# Mutating an antibody Fv against ribosomal protein L13

The target was ribosomal protein L13 from Clostridium.

Target sequence: MSNDVNIILEKIKMSPKVRSGNDLIVVLSSNAVKLSTERFNEAVEYIWECKLVKILKVERRGIYIAKIYVDVTT

Starting Fv, numbered sequentially along its heavy (H:) and light (L:) chains: VH: EVTLKESGPALVKPTQTLTLTCTFSGFSLSRLNVIVGWIRQPPGKALEWLANIEYDGNKEYNPSLKNRLTISKDTSKNQVVLTMTNMDPVDTATYYCARISVGGLDVWGQGTMVTVSS VL: DIQMTQSPSSLSASVGDRVTITCLASEDIDGGLAWYQQKPGKAPKLLIYAADTLQSGVPSRFSGSGSGTDYTLTISSLQPEDFATYYCQQLINYPLTFGGGTKVEIK

Computed backbone of the complex, before any changes:
């Protein structure tokens, strides 16, 4: 598991949580971590494929993921 | 193994509508970071991006052609379809479908030549 | 729309030469750039993505560099199989615009 993936996972853990219905959501922008657009996207793809967190949706700039919506409901 | 293949008519008359089908295998459009796109290339000229379709059905079109293009997918058939209305001889080109992942068009179909003439 | 200005439009080179191709974007594309190789009658092949990351299976003589608006593809020692047309493409903002291409020919 790369250092970039760990950076994103730790940022999600430390981020403000917003309630939406019965769900508890973290919204993480690529700008909230010190990763290039490319590194953010590669790490998010790994997180998605390995199911490390539940990503509900993404927002893009061009083909690149700019923002992820993570379900952190426990 | 990932493959894409374009199918459609080789010859279209001016004003007619072109329908192209991209049939793919070895990947799913349900993956978050996977996009299928269409690109064309007139003979001897540069590549031109046409349209993309994403996992959730979100679509993006080249604005110079926006009113002429429609892109759709059929996930049960592993197909992406491009429709282009009001064809003109300047639209004569090789049409490609391609997969986008990791930051580029990493797998391309072989292309299909479409000639627009009377 | 982001315009991609690719230069030169063509060049002649010998086997073993170092070849440099540039792309200028009309605005900052934050490294969201890919390079493709295309041989006559064939589909393009991805060489480099994210400005500087080599696609799997691409020879190490190919490299990409640049940031902001200025990007470069370099072939360190041109081989006979490298005579082709090369395209850049920005993928950071729709429409996903290509450069005009650079045809690399045998001298």
């Amino acid at each position: 598991m790369s250092n970039d993936v760990n950076i994103i996972l730790e940022k999600i853990k430390m981020s403000p949580k917003v309630r939406s219905g019965n769900d508890l959501i973290v919204v993480l922008s690529s700008n909230a971590v010190k990763l290039s657009t490319e590194r953010f996207n590669e790490a998010v793809e790994y997180i998605w494929e390995c199911k490390l967190v539940k990503i509900l949706k993404v927002e893009r700039r061009g083909i690149y993921i700019a923002k992820i919506y993570v379900d952190v409901t426990t | 193994e990932v493959t894409l293949k374009e199918s459609g008519p080789a010859l279209v008359k001016p004003t007619q509508t072109l329908t192209l089908t991209c049939t793919f295998s070895g990947f799913s459009l349900s993956r978050l970071n996977v996009i299928v796109g269409w690109i064309r290339q007139p003979p001897g000229k540069a590549l031109e991006w046409l349209a993309n379709i994403e996992y959730d059905g979100n679509k993006e079109y080249n604005p110079s052609l926006k009113n002429r293009l429609t892109i759709s997918k059929d996930t049960s058939k592993n197909q992406v379809v491009l429709t282009m209305t009001n064809m003109d001889p300047v639209d004569t080109a090789t049409y490609y479908c391609a997969r986008i992942s990791v930051g580029g068009l990493d797998v391309w179909g072989q292309g299909t030549m479409v000639t627009v003439s009377s | 729309d982001i315009q991609m200005t690719q230069s030169p439009s063509s060049l002649s080179a010998s086997v073993g030469d170092r070849v440099t191709i540039t792309c200028l974007a009309s605005e900052d594309i934050d490294g969201g750039l890919a390079w493709y190789q295309q041989k006559p009658g064939k589909a393009p092949k991805l060489l480099i993505y994210a400005a500087d990351t080599l696609q799997s299976g691409v020879p190490s003589r190919f490299s990409g560099s640049g940031s902001g608006t200025d990007y470069t593809l370099t072939i360190s020692s041109l081989q006979p199989e490298d005579f082709a047309t090369y395209y850049c493409q920005q993928l950071i903002n729709y429409p996903l615009t290509f450069g005009g291409g650079t045809k690399v020919e045998i001298k």

Every structure and binding outcome here was computed, and none was measured.

## Round 1: L:Asn93

In the L:asparagine 93 to tryptophan variant, the predicted interaction with the target was preserved. Asparagine had hydrogen-bonded to the target's Arg61 (target residues carry no prefix). Tryptophan lay against that arginine instead, and L:Asp30 gained a salt bridge to it, apparently an even trade. The starting Fv remained the working design.

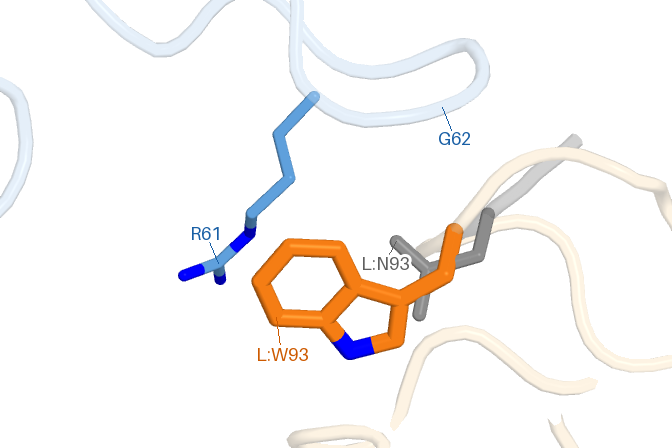
L:Asparagine 93 to tryptophan beside Arg61 and Gly62, with the old side chain gray, the new one orange and target residues blue. Here and below, any dashes link polar atoms that lie close in one sampled model; the description keeps to bonds found in a majority of the models.

## Round 2: H:Leu32 and H:Asn33

When H:leucine 32 to isoleucine and H:asparagine 33 to threonine were introduced, predicted binding improved. In this CDR-H1 pair, isoleucine kept leucine's contacts with Trp48, Val58 and Arg60 while trading Ile55 for Ile65. Threonine retained the hydrogen bond to Glu45, though L:Asn93 lost its bond to Arg61. Beta-branched side chains may fit this site better, but neither mutation was tested alone. Both entered the working design.

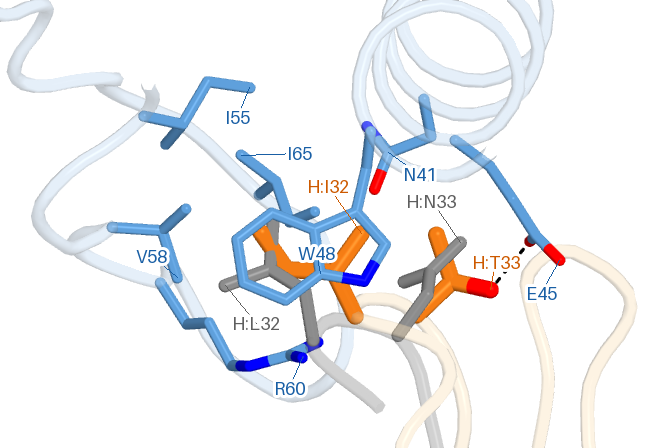
H:Leucine 32 to isoleucine and H:asparagine 33 to threonine, with Glu45, Trp48, Val58 and Ile65.

## Round 3: H:Ile32 and L:Tyr94

H:Isoleucine 32 to lysine, together with L:tyrosine 94 to tryptophan, yielded a much looser predicted binder. Lysine kept Trp48 but lost Val58, Ile65 and the backbone hydrogen bond to Arg60. Its neighbors H:Ser30 and H:Arg31 lost polar contacts too, while L:Trp94 kept Gly62 and added Ile63. A charge in a hydrophobic patch seems the likelier culprit. Neither mutation was kept.

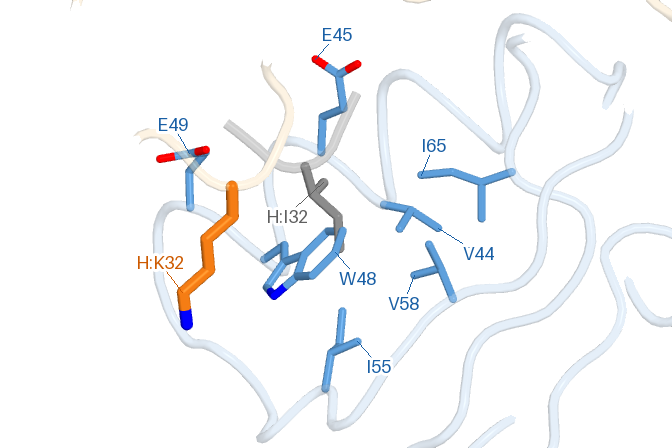
H:Isoleucine 32 to lysine, with Trp48, Ile55, Val58 and Ile65.

## Round 4: H:Gly104

In the H:glycine 104 to tryptophan variant, the modelled interaction was greatly weakened. This CDR-H3 glycine had only grazed Ile63, and tryptophan found no stable partner, although H:Ile32 gained Val44. The contacts do not explain the drop; perhaps the loop needs glycine's small size or flexibility. Glycine stayed.

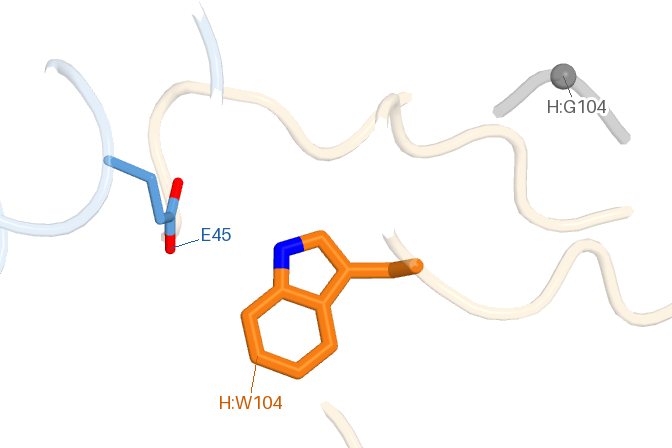
H:Glycine 104 to tryptophan near Glu45, with the old binder laid onto the new pose.

## Round 5: H:Tyr55 and H:Ile100

When H:tyrosine 55 to leucine and H:isoleucine 100 to arginine were introduced, predicted binding fell sharply. Leucine still met Trp48, and arginine still met Ile63, even adding a hydrogen bond to its backbone. However, H:Ile35 lost Arg60 and H:Val102 lost Asn41. The long, charged arginine may have disturbed nearby packing, or the missing aromatic ring may have mattered. Both mutations were dropped.

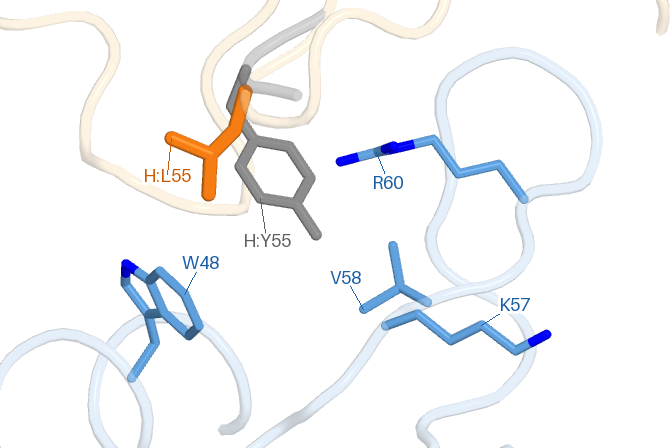
H:Tyrosine 55 to leucine, with Trp48, Lys57, Val58 and Arg60.

## Round 6: H:Arg31 and L:Thr53

H:Arginine 31 to lysine, paired with L:threonine 53 to lysine, gave a binder predicted to match the working design. H:Lys31 rested against Glu49, giving up arginine's salt bridge with Glu45, while L:Lys53 turned a faint contact with Glu38 into a salt bridge. Loss and gain on this acidic helix may have cancelled, and neither mutation was adopted.

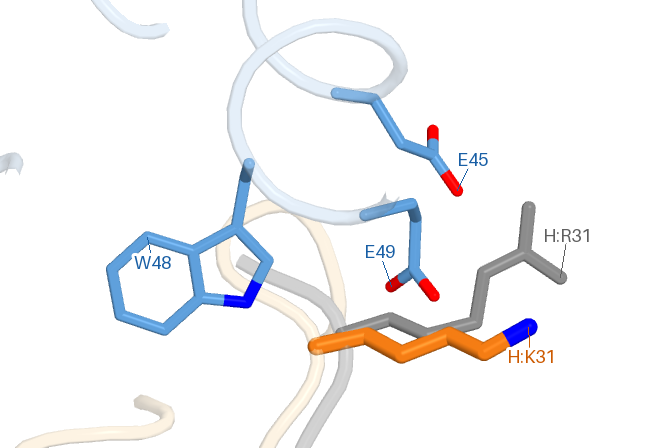
H:Arginine 31 to lysine, with Glu45, Trp48 and Glu49.

## Round 7: H:Ser30 and L:Asp30

In the variant combining H:serine 30 to valine and L:aspartate 30 to asparagine, the predicted interaction was weakened. Valine preserved the backbone hydrogen bond to Trp48, but neutral asparagine lost the salt bridge to Arg61. That loss is a plausible cause, even though L:Asn93 regained its bond to Arg61. The pair was set aside.

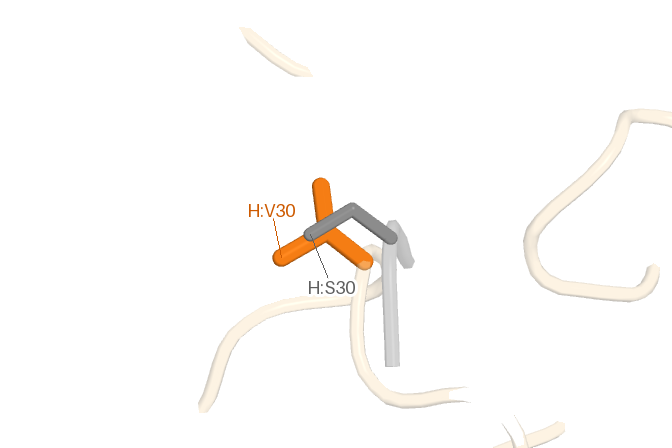
H:Serine 30 to valine, with no target residue close enough to draw.

## Round 8: H:Ser101

When H:serine 101 to threonine was introduced, computed binding improved. Both residues only brushed Ile63, so the contacts offer no explanation. The added methyl group might have steadied CDR-H3. Threonine joined the working design.

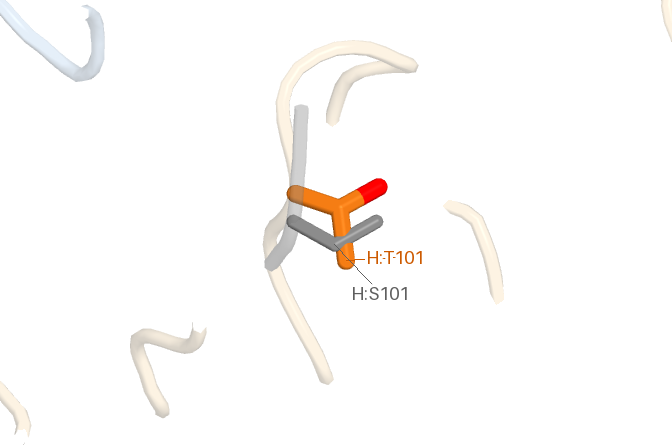
H:Serine 101 to threonine, with no target residue within drawing range.

## Round 9: H:Tyr55

H:Tyrosine 55 to phenylalanine yielded an essentially equivalent predicted binder. The CDR-H2 ring stayed against Trp48 and also reached Val58, suggesting that the hydroxyl contributed little. Tyrosine was retained.

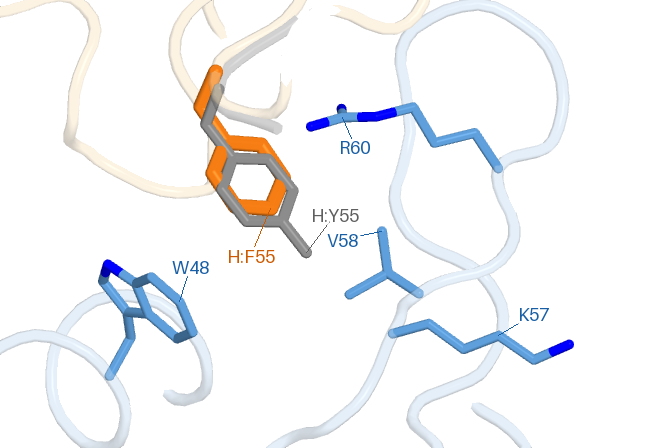
H:Tyrosine 55 to phenylalanine, with Trp48, Lys57, Val58 and Arg60.

## Round 10: L:Gly32

In the L:glycine 32 to lysine variant, the predicted interaction was strengthened. This CDR-L1 glycine had scarcely reached Tyr64, whereas lysine lay against both Tyr64 and Thr37. L:Asn93 also recovered its hydrogen bond to Arg61. The long side chain probably filled empty space, and its charge may suit nearby Glu38. Lysine was carried forward.

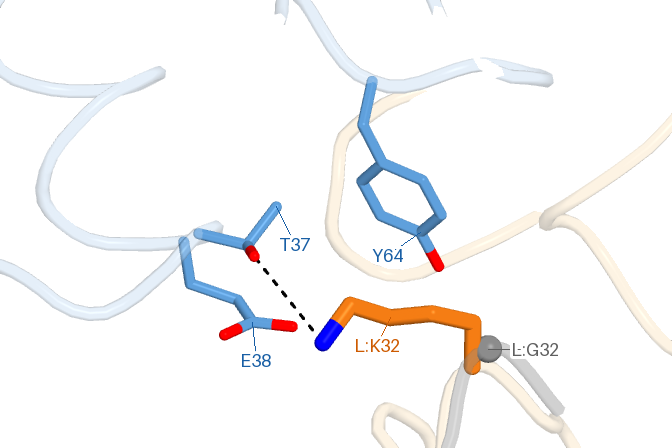
L:Glycine 32 to lysine, with Thr37, Glu38 and Tyr64.

## Round 11: H:Gly104 and L:Ile92

When H:glycine 104 to tyrosine and L:isoleucine 92 to leucine were introduced, modelled binding weakened. The new tyrosine hydrogen-bonded to Glu38 and Tyr64. Leucine kept Arg61 and Gly62 but lost Tyr64, which also parted from H:Val102 and L:Leu91. The new bonds apparently did not repay that lost packing, though either mutation could be responsible. Neither was kept.

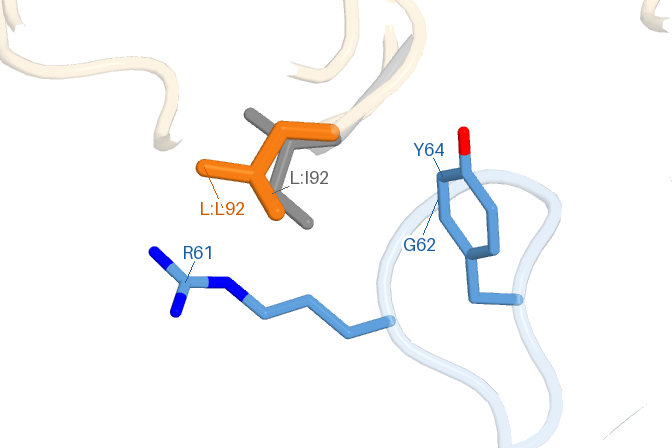
L:Isoleucine 92 to leucine, with Arg61, Gly62 and Tyr64.

## Round 12: L:Asn93

L:Asparagine 93 to glutamate gave a binder predicted to be on par with the working design. Glutamate lost the hydrogen bond to Arg61, formed no salt bridge in its place and merely skimmed Gly62. As in round 1, that bond appeared dispensable. Asparagine stayed.

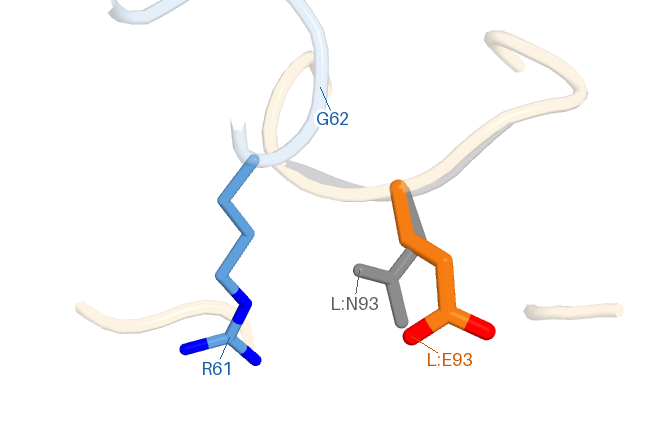
L:Asparagine 93 to glutamate, with Arg61 and Gly62.

## Round 13: L:Lys32

In the L:lysine 32 to aspartate variant, the computed interaction was weakened. Aspartate kept Tyr64 but lost Thr37, and hydrogen bonds from H:Ile32 to Glu45 and L:Asn93 to Arg61 disappeared. Like glycine, it probably lacked the reach, and Glu38 may have repelled it. Lysine remained.

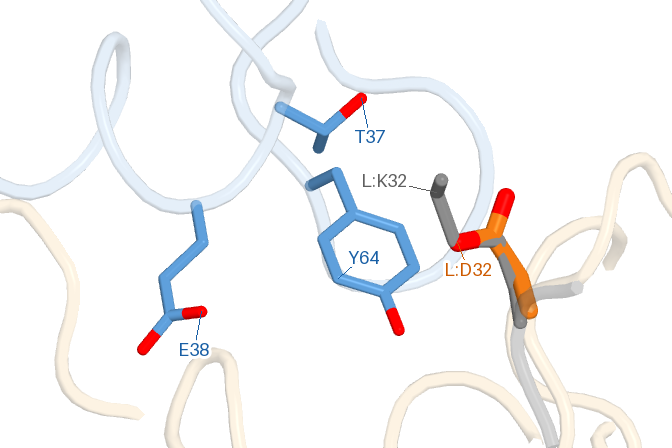
L:Lysine 32 to aspartate, with Thr37, Glu38 and Tyr64.

## Round 14: H:Ile35

When H:isoleucine 35 to glutamate was introduced, predicted binding weakened. Isoleucine had nestled against Arg60 and Ile63. Glutamate formed a salt bridge with Arg60 but left Ile63, and H:Val102 lost Tyr64. Nonpolar packing seemed worth more here than a charge pair, and isoleucine was kept.

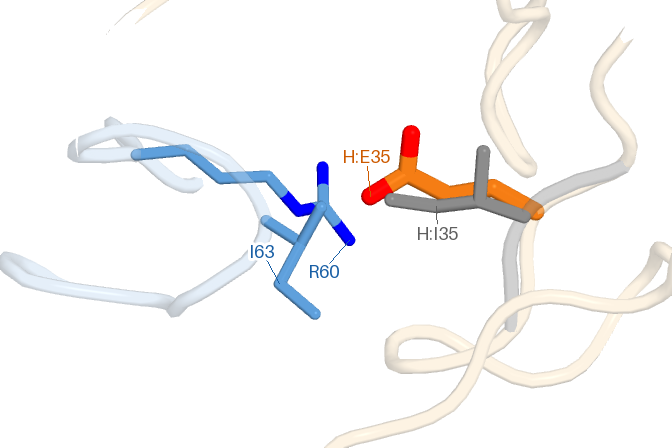
H:Isoleucine 35 to glutamate, with Arg60 and Ile63.

## Round 15: H:Thr33

H:Threonine 33 to proline yielded a far looser predicted binder. Proline, which has neither a hydroxyl nor a backbone NH, lost threonine's side-chain and backbone hydrogen bonds to Glu45. It gained Trp48, Arg60 and Ile65, but H:Arg31 let go of Glu45 and H:Ser30 of Trp48. Disruption of this polar network probably explains the drop. Threonine stayed.

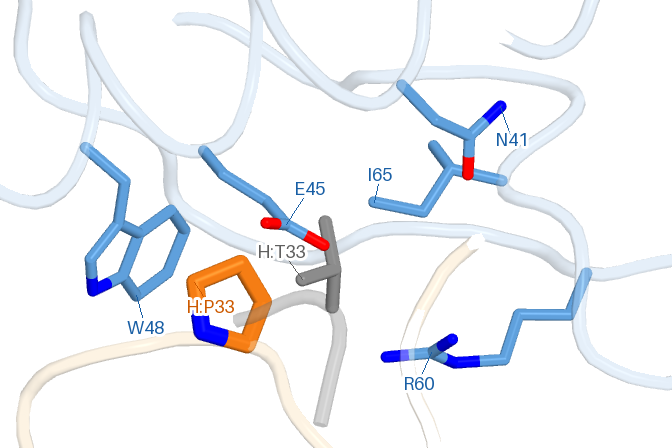
H:Threonine 33 to proline, with Asn41, Glu45, Trp48, Arg60 and Ile65.

## Round 16: H:Ile35 and L:Tyr94

In the variant combining H:isoleucine 35 to valine and L:tyrosine 94 to serine, the modelled interaction was weakened. Valine lost Ile63 and hardly reached Arg60, while serine kept only a trace of tyrosine's contact with Gly62. Either smaller side chain could have left a gap, and neither was adopted.

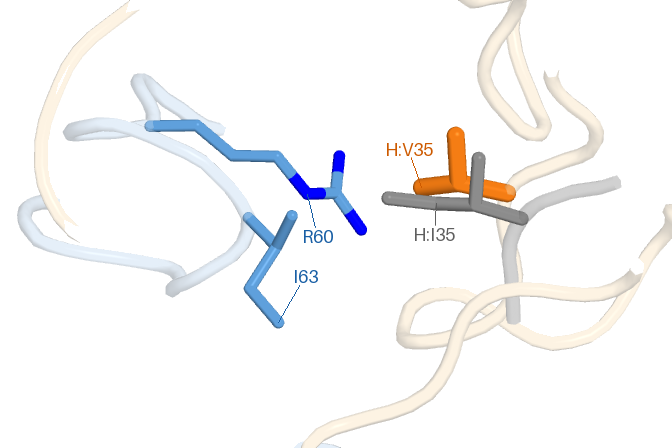
H:Isoleucine 35 to valine, with Arg60 and Ile63.

## Round 17: H:Ile35

When H:isoleucine 35 to tyrosine was introduced, predicted binding declined. Tyrosine kept Arg60 and Ile63 and added hydrogen bonds to both, yet H:Ile32 lost Val44. The contacts alone do not explain the result, though the larger ring may have shifted CDR-H1. Isoleucine was retained.

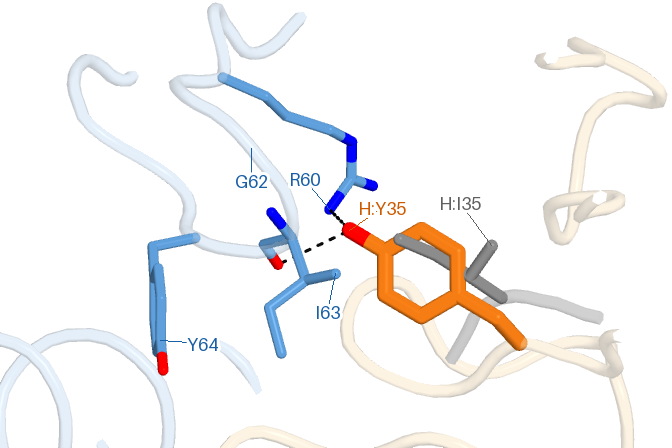
H:Isoleucine 35 to tyrosine, with Arg60, Gly62, Ile63 and Tyr64.

## The final design

The best design was the one from round 10, carrying H:Ile32, H:Thr33, H:Thr101 and L:Lys32. Its predicted binding was far better than the starting Fv's, and its interface was modelled with confidence.

Final sequence: VH: EVTLKESGPALVKPTQTLTLTCTFSGFSLSRITVIVGWIRQPPGKALEWLANIEYDGNKEYNPSLKNRLTISKDTSKNQVVLTMTNMDPVDTATYYCARITVGGLDVWGQGTMVTVSS VL: DIQMTQSPSSLSASVGDRVTITCLASEDIDGKLAWYQQKPGKAPKLLIYAADTLQSGVPSRFSGSGSGTDYTLTISSLQPEDFATYYCQQLINYPLTFGGGTKVEIK

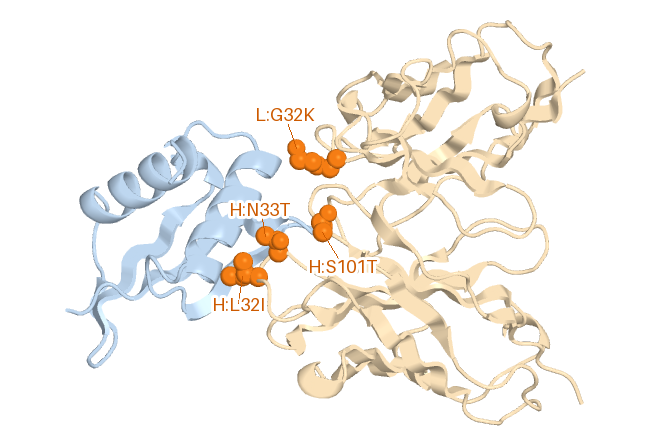
The final complex, with the target pale blue, the binder pale orange and side chains that differ from the start as orange spheres.

## What this target wants from a binder

In CDR-H1, the predictions favor a branched hydrophobic residue, H:Ile32, in the patch formed by Val44, Trp48, Ile55, Val58 and Ile65. They favor polar partners for Glu45 on either side, supplied by H:Arg31 and H:Thr33. In CDR-H2, an aromatic ring at H:55 covered Trp48, while the untested H:Glu54 paired with Arg60.

Around Ile63, the models favor aliphatic side chains: H:Ile35, H:Ile100, L:Leu91 and L:Leu96. The backbones of L:Leu91 and L:Ile92 bonded to those of Ile63 and Gly62, and their side chains joined H:Val102 around Tyr64. A long, positive residue at L:32 is favored there too, as are threonine at H:101 and probably an acid at L:30 facing Arg61. L:93 tolerated very different side chains.

The predictions argue against proline at H:33, bulk at H:104, and an acid or large ring at H:35. Paired mutations also cast doubt on positive charge at H:32 or H:100, and on shrinking H:35 or L:94. Overall, they favor preserving snug packing over adding a hydrogen bond or salt bridge at its expense.